# A minibinder against a Chryseobacterium integrase core domain protein

The target was an integrase core domain-containing protein from Chryseobacterium, possibly a single domain of the full protein.

Target sequence: MNLKLRVKRKRRIPKRIKEKLMVPDRVNETWSIDFMSDALSNGRRFRVLNVIDDYNRESLINEAFYSIPGVRLVQKLKELIVYRPKPKNIRTDNGPEFLSKVFVDFCKVNDIELQYIQPGKPSQNAYIERLNRTFREDVLDAYLFGSIMEVNAIAYEWQINYKSNHPHTSLNGLSPWLYAKESLVN

Starting binder, 66 residues: SYLDELLRNPKFRRFFRHMYRRFRREGGESLDDFVRYFRAALAASGAPEISVTPDQVRELYRAFIQ

A model of the two together, with the target as the first chain:
Amino acid sequence: MNLKLRVKRKRRIPKRIKEKLMVPDRVNETWSIDFMSDALSNGRRFRVLNVIDDYNRESLINEAFYSIPGVRLVQKLKELIVYRPKPKNIRTDNGPEFLSKVFVDFCKVNDIELQYIQPGKPSQNAYIERLNRTFREDVLDAYLFGSIMEVNAIAYEWQINYKSNHPHTSLNGLSPWLYAKESLVN
Amino acid sequence: SYLDELLRNPKFRRFFRHMYRRFRREGGESLDDFVRYFRAALAASGAPEISVTPDQVRELYRAFIQ
């Protein structure tokens, strides 16, 4: 297998050098946004809005809703930038919420560069994908929820703990909060 | 049946398998200990309408894990 390049010809795509991860130089330079889908114990569907700072992997929003239209996404981002510097850019996929006029206009009015990641380029959103996996392991799959109020109560406690205590190998084993704090001292 | 409903519930299956993996990572070995562990975890969850007897947990174990 590995001694030969008997690569299946079905793709017709030339091999590419693997792109390196894009890591910003400071907090609040790049935020990544994504959604997760799940269900309550009774099968009622909900979605989770996740926002991460790509520099220190700090989780900024982890909140469940029965639906997340573009206006709600913008409302949550507006609330976040009341207490925190706005980012220079936001990374998302090209899902319909992220293509909505209200979201695109929000970014434009706030001088935020909107960067749509390319499908099939996993290195471009590796950090939020890792956050999504951790959130699923620690929150979504760890409980059977009867309501999104219960989801959000657990997600709130998880976010506090994740910021303060969750070690990351890509941060030299430090938590997001400790990594940002140590960078400021040095 | 109620057990059949649980067997067909994908969210319950993920929860069950998640608790088994956690039990094993924490050094758990016996099925009897897992039965107690799972029932405690379920009781602490946000879905009080879902309950299982020890024998039902053993049946779920055979279906979801074995």

The site included a strand and loop from target Asp38 to Ser41, a helical stretch carrying Arg136, Glu137 and Asp141, and the loop from Tyr143 to Gly146. All structures and outcomes were computed, not measured by experiment. Each trial mutated the best binder so far, called the parent, and was compared with it.

## Helix 2 and the loop before it

Trial 1 changed binder asparagine 9 to aspartate and lysine 11 to phenylalanine. Asn9 had hydrogen bonded to the target's Ser41 backbone, while Lys11 had formed salt bridges with Asp38 and Asp141 and bonded to the Leu140 backbone. Together, the mutations were predicted to strongly disfavor binding. No reliable pose emerged. Removing a positive charge and adding a negative one near these aspartates may have been responsible.

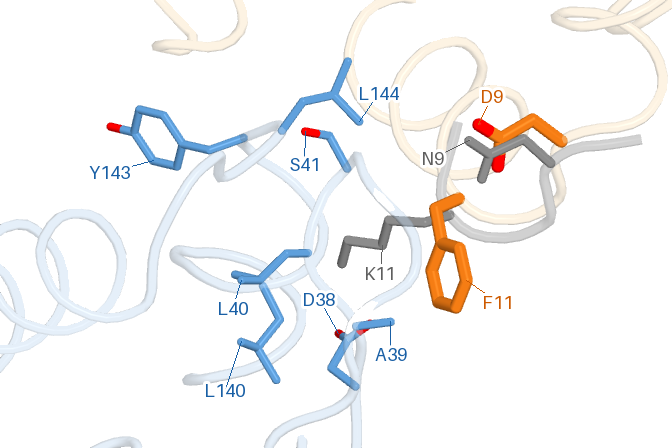
Asparagine 9 to aspartate and lysine 11 to phenylalanine near target Asp38, Ser41 and Leu140, with old side chains gray, new ones orange and target residues blue. Here and below, any dashes link polar atoms that lie close in one sampled model; the discussion ignores those that don't recur across predictions.

Trial 2 changed phenylalanine 15, which lay against target Ala142, Tyr143 and Leu144, to tyrosine. The variant was predicted to be on par with the parent and was not kept. Tyrosine touched the same residues, suggesting that the ring did the work and the hydroxyl added little.

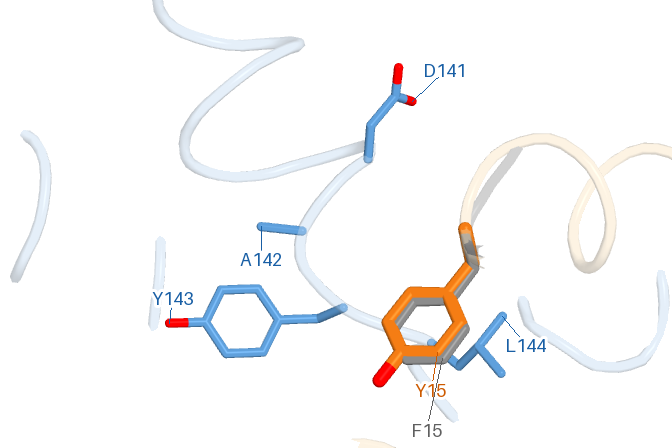
Phenylalanine 15 to tyrosine beside target Ala142, Tyr143 and Leu144, with the old binder laid onto the new pose.

## The loop after helix 3

Trial 3 changed glutamate 49, hydrogen bonded to target Ser41, to leucine. The binder was expected to bind about as before, and the parent stayed. Leucine made no lasting contact, and binder Arg21 lost its salt bridge to Glu137. Neither interaction seemed essential.

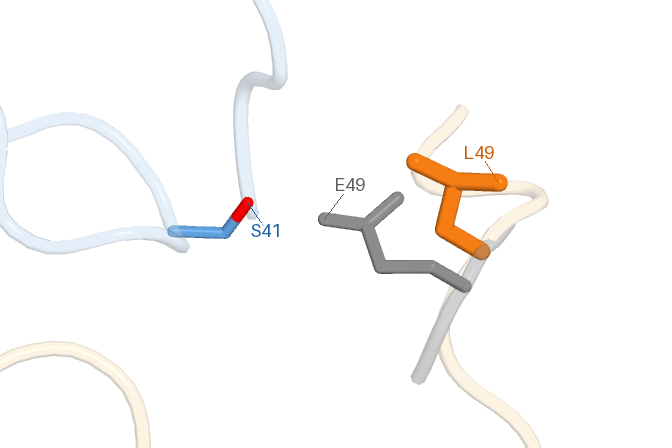
Glutamate 49 to leucine near target Ser41.

Trial 4 changed glycine 46 to tryptophan and isoleucine 50 to valine. Gly46 had made backbone hydrogen bonds with target Leu144 and Gly146, while Ile50 only grazed Ser41 and Leu144. The pair appeared to favor binding in the prediction, and the variant became the parent.

Trp46 kept the backbone bonds and reached target Tyr143, Phe145, Glu150 and Ile154, while Val50 remained peripheral. Binder Ser45 gained a bond to the Leu144 backbone, and Arg21 lost its bridge to Glu137. Covering a largely nonpolar patch that glycine could not reach was a plausible benefit, though neither mutation was tested alone.

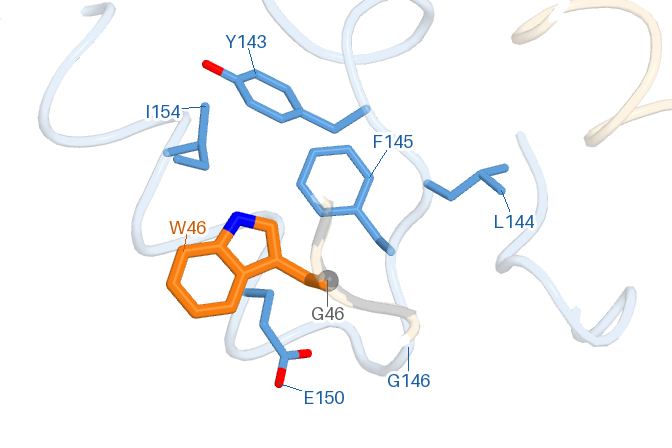
Glycine 46 to tryptophan beside target Tyr143, Phe145, Glu150 and Ile154, with the old binder laid onto the new pose.

Trial 5 changed the new tryptophan 46, resting on that patch, to lysine. This was predicted to be a better binder and replaced the parent. Lys46 lost Tyr143 but kept the backbone bonds and the contacts with Phe145, Glu150 and Ile154. Its hydrocarbon stem could cover nonpolar surface while its charge complemented Glu150, although no salt bridge was seen.

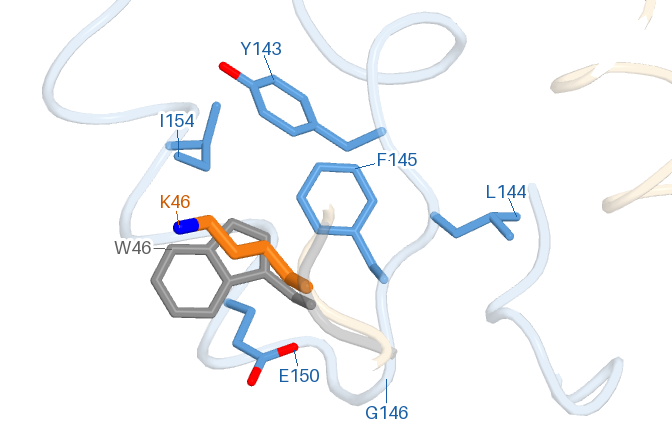
Tryptophan 46 to lysine beside target Tyr143, Phe145, Glu150 and Ile154.

## Helix 2 along Glu137 to Leu144

Trial 6 changed arginine 22, in light contact with target Glu137 and Ala142, to tyrosine. The modelled binder engaged the target less readily and was set aside. The pose shifted, Tyr22 only brushed Glu137, and binder Arg14 gained a salt bridge to Asp38. A flexible, positive side chain probably suited the acidic surroundings better than a neutral ring.

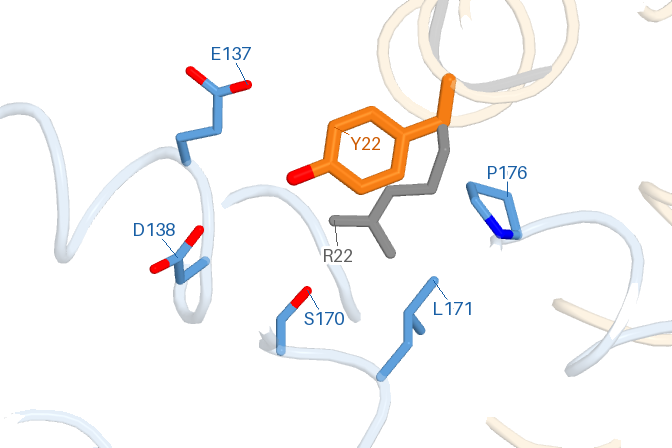
Arginine 22 to tyrosine with target Glu137, Asp138 and Ser170, and the old binder laid onto the new pose.

Trial 7 changed phenylalanine 12 to leucine and arginine 22 to threonine. Phe12 had rested on target Leu144, and Arg22 had skimmed Glu137 and Ala142. In combination they were predicted to disfavor binding, so the parent stayed. Leu12 hardly reached Leu144, Thr22 had no stable contact, and binder Arg14 drew away from Asp141. Reduced nonpolar contact, the lost charge, or both could have mattered.

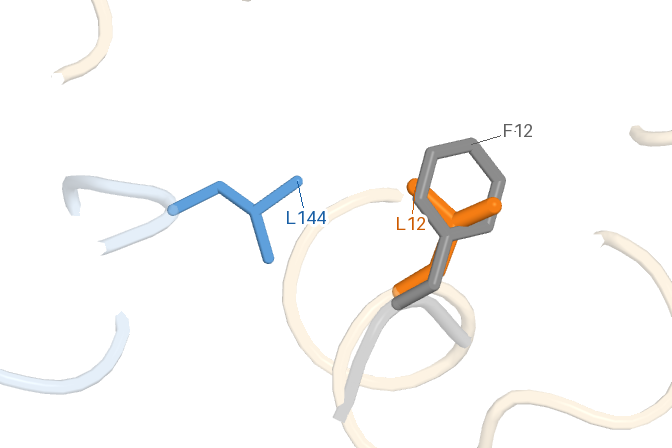
Phenylalanine 12 to leucine near target Leu144, with the old binder laid onto the new pose.

Trial 8 changed histidine 18, which sat against target Glu137 and Asp141, to serine. The variant was a better binder by prediction and was carried forward. Ser18 hydrogen bonded to the Asp141 backbone, and binder Arg22 settled onto Ala142, although Lys11 lost its bridge to Asp141 and Arg14 its close contact there. The small polar side chain may have let the helix seat more comfortably.

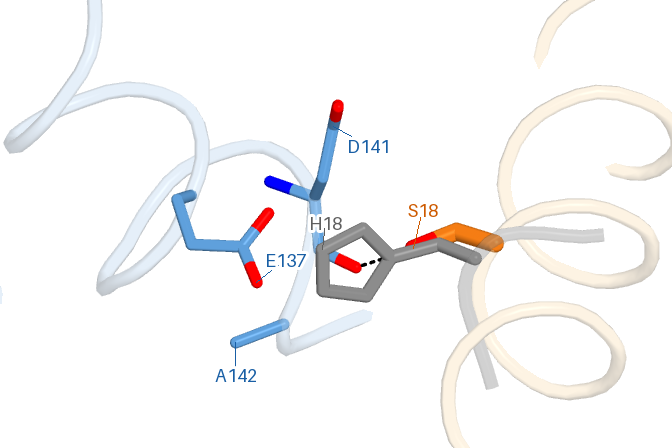
Histidine 18 to serine beside target Glu137, Asp141 and Ala142.

## Helix 4 and loop position 45

Trial 9 changed alanine 63, in helix 4 and without stable target contact, to valine. The binder was expected to bind less readily and was dropped. Valine also stayed clear of the target, so the contacts did not explain the result. Its weaker preference for helices was one possibility.

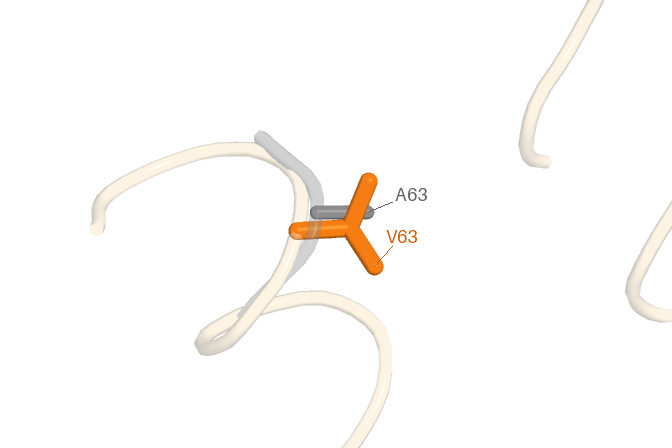
Alanine 63 to valine, with no target residue close enough to be drawn.

Trial 10 changed serine 45 to aspartate. Ser45 had nestled against target Leu144 and hydrogen bonded to its backbone. Taken on its own, the mutation was predicted to disfavor binding strongly and was not kept. The pose moved and Asp45 only grazed Tyr143. Binder Lys46 lost its backbone bond to Leu144, and Arg22 lost its Ala142 contact and a salt bridge it had by then formed with Glu137. A carboxylate, which cannot donate hydrogen bonds as a hydroxyl does, probably fitted poorly here.

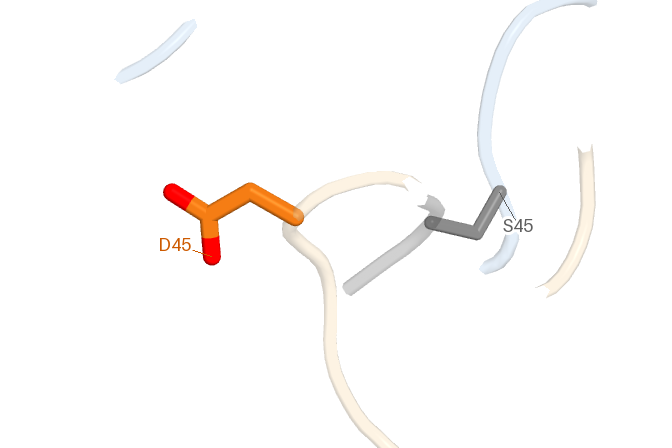
Serine 45 to aspartate, with the old binder laid onto the new pose and no target residue close enough to be drawn.

Trial 11 changed the same serine 45, beside target Leu144, to glutamate. The prediction was a much poorer binder, and serine was retained. Glu45 touched Tyr143 and still bonded to the Leu144 backbone, but binder Arg22 lost its hold on Glu137 and Ala142. Keeping that bond was thus not enough, and both acidic residues may have been too large or too charged for this spot.

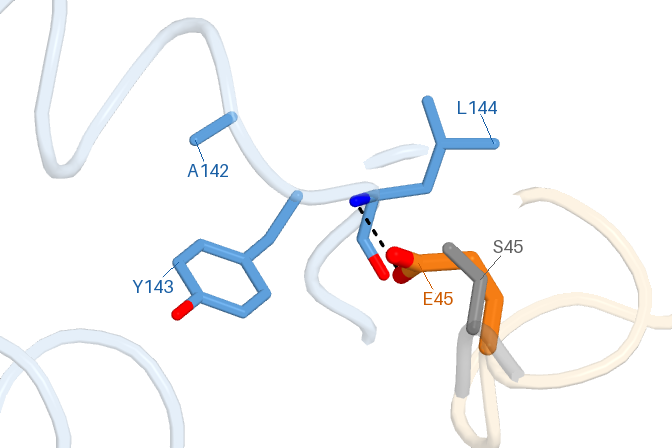
Serine 45 to glutamate beside target Ala142, Tyr143 and Leu144, with the old binder laid onto the new pose.

## The target-facing sides of helices 2 and 3

Trial 12 changed phenylalanine 15, lying across target Ala142, Tyr143 and Leu144, to leucine. The binder was predicted to bind far less readily, and the parent stood. Leu15 no longer reached Ala142, binder Phe12 left Leu144, and Arg22 and Arg25 lost their bridges to Glu137. New salt bridges from Lys11 and Arg14 did not compensate. Since tyrosine had been tolerated, a broad aromatic ring seemed to be what seated the helix.

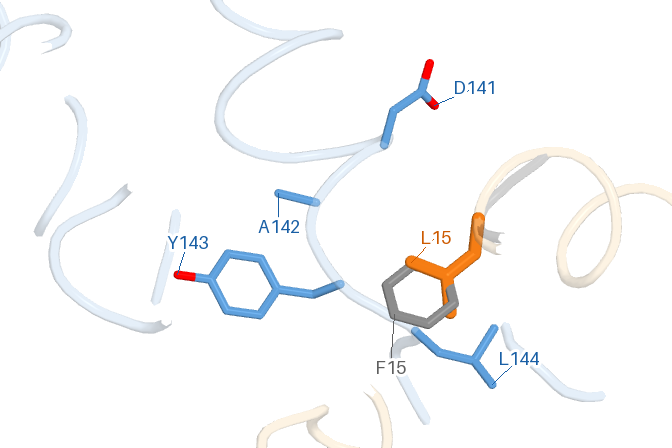
Phenylalanine 15 to leucine beside target Ala142, Tyr143 and Leu144, with the old binder laid onto the new pose.

Trial 13 changed arginine 25 to serine and leucine 42 to alanine. Arg25 had formed a salt bridge with target Glu137, while Leu42, in helix 3, had lightly touched Leu144. Jointly they were computed to disfavor binding heavily and were discarded. Neither new residue held a target contact, binder Arg22 lost its Glu137 bridge, and Lys46 lost its bond to Gly146. Either the missing charge or weaker support for the loop after helix 3 could have contributed.

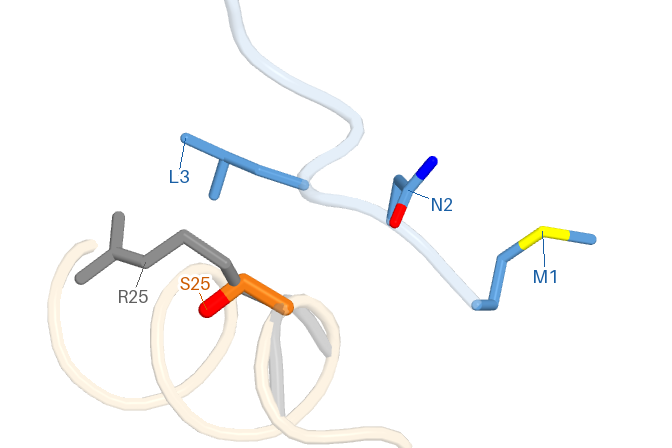
Arginine 25 to serine with target Met1, Asn2 and Leu3, and the old binder laid onto the new pose.

Trial 14 changed phenylalanine 15, on the target's Ala142 to Leu144 stretch, to arginine. This was predicted to be a far poorer binder and was not adopted. The model found no dependable placement on the target. Arginine probably put a charge where a nonpolar ring was needed, despite the acidic residues nearby.

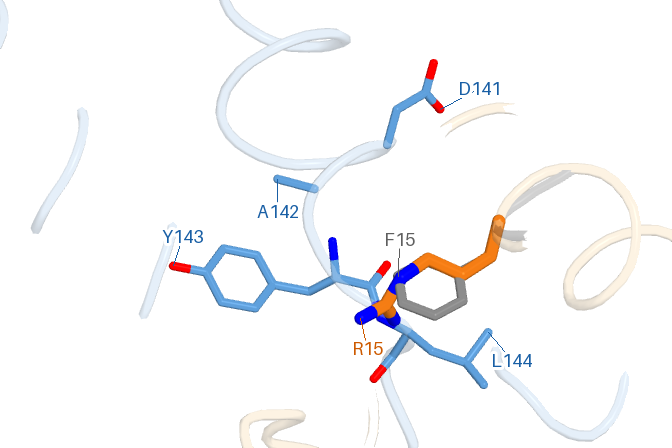
Phenylalanine 15 to arginine near target Ala142, Tyr143 and Leu144, with the variant laid onto the earlier design's pose.

Trial 15 changed lysine 11 to leucine and glutamate 49 to glycine. Lys11 had touched target Ala39, paired with Asp38 and bonded to the Leu140 backbone, while Glu49 had bonded to Ser41. The binder was expected to bind much less readily, so neither mutation was kept.

The pose shifted, leaving Leu11 only Ala39 and Gly49 no lasting contact. Binder Arg14 took over the bonds to Asp38 and Leu140, but Phe12 and Arg22 lost contacts. Leucine's tolerance at position 49 made the loss of Lys11 the likelier cause, though glycine could also have loosened the loop.

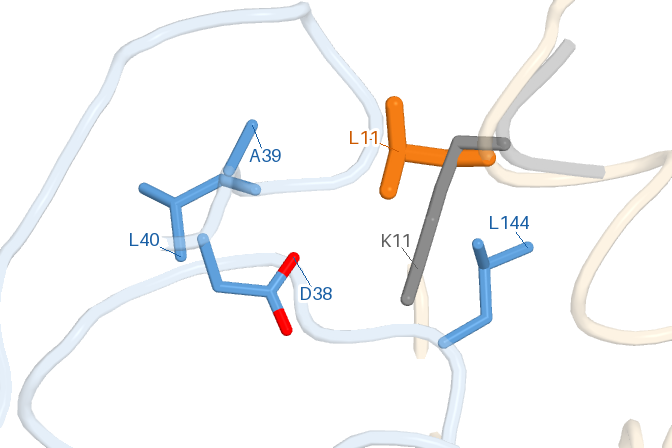
Lysine 11 to leucine beside target Asp38, Ala39 and Leu140, with the old binder laid onto the new pose.

## The loop beside Ser41

Trial 16 changed glutamate 49, the hydrogen-bond partner of target Ser41, to alanine. On its own, the mutation appeared binding-neutral in the prediction, and the parent stayed. Like leucine, alanine made no stable contact, again suggesting that this bond contributed little.

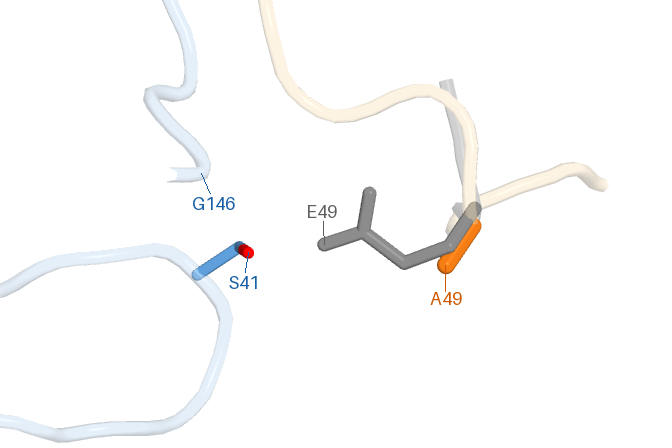
Glutamate 49 to alanine near target Ser41 and Gly146.

Trial 17 changed alanine 47 to aspartate and glutamate 49 to lysine. Ala47 had rested on target Leu144 and shared a backbone bond with it, while Glu49 had bonded to Ser41. The variant was predicted to be a poorer binder and was not kept. Asp47 retained the backbone bond and bonded to Ser41, but lay against Ser41 and Gly146 instead of Leu144. Lys49 made no lasting contact. Giving up nonpolar contact may have been costly, though the two mutations were not separated.

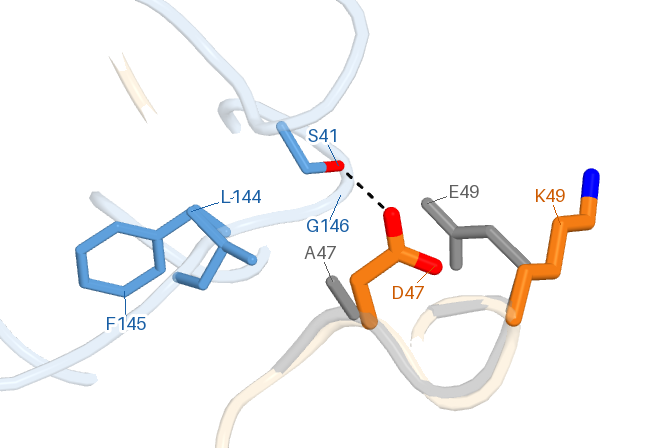
Alanine 47 to aspartate and glutamate 49 to lysine near target Ser41, Leu144 and Gly146.

## What the target wants from a binder

The best design came from trial 8 and carried histidine 18 to serine, glycine 46 to lysine and isoleucine 50 to valine. It was predicted to bind far better than the starting design, with a confidently modelled interface.

Final binder: SYLDELLRNPKFRRFFRSMYRRFRREGGESLDDFVRYFRAALAASKAPEVSVTPDQVRELYRAFIQ

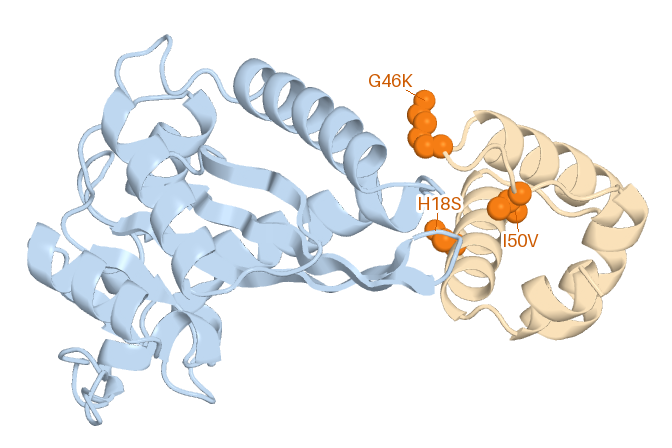
The final complex, with the target pale blue, the binder pale orange and side chains that differ from the start as orange spheres.

The predictions favored nonpolar cover over target Ala142 to Leu144, centered on an aromatic ring at binder position 15 and flanked by Phe12, Met19, Ala47 and Val50. Binder positions 45 to 47 hydrogen bonded to the target loop's backbone. Serine suited position 45, and position 46 did best with lysine, long enough to reach Phe145, Glu150 and Ile154.

Along helix 2, the predictions favored small, polar serine at position 18 and positive charges facing the target's acids: Lys11 toward Asp38, and Arg22 and Arg25 toward Glu137. The evidence for Lys11 and Arg25 came only from paired mutations. Position 49 tolerated leucine or alanine.

The predictions argued against leucine or arginine at position 15, acidic residues at 45, tyrosine at 22, valine at 63 and, less certainly, aspartate at 47.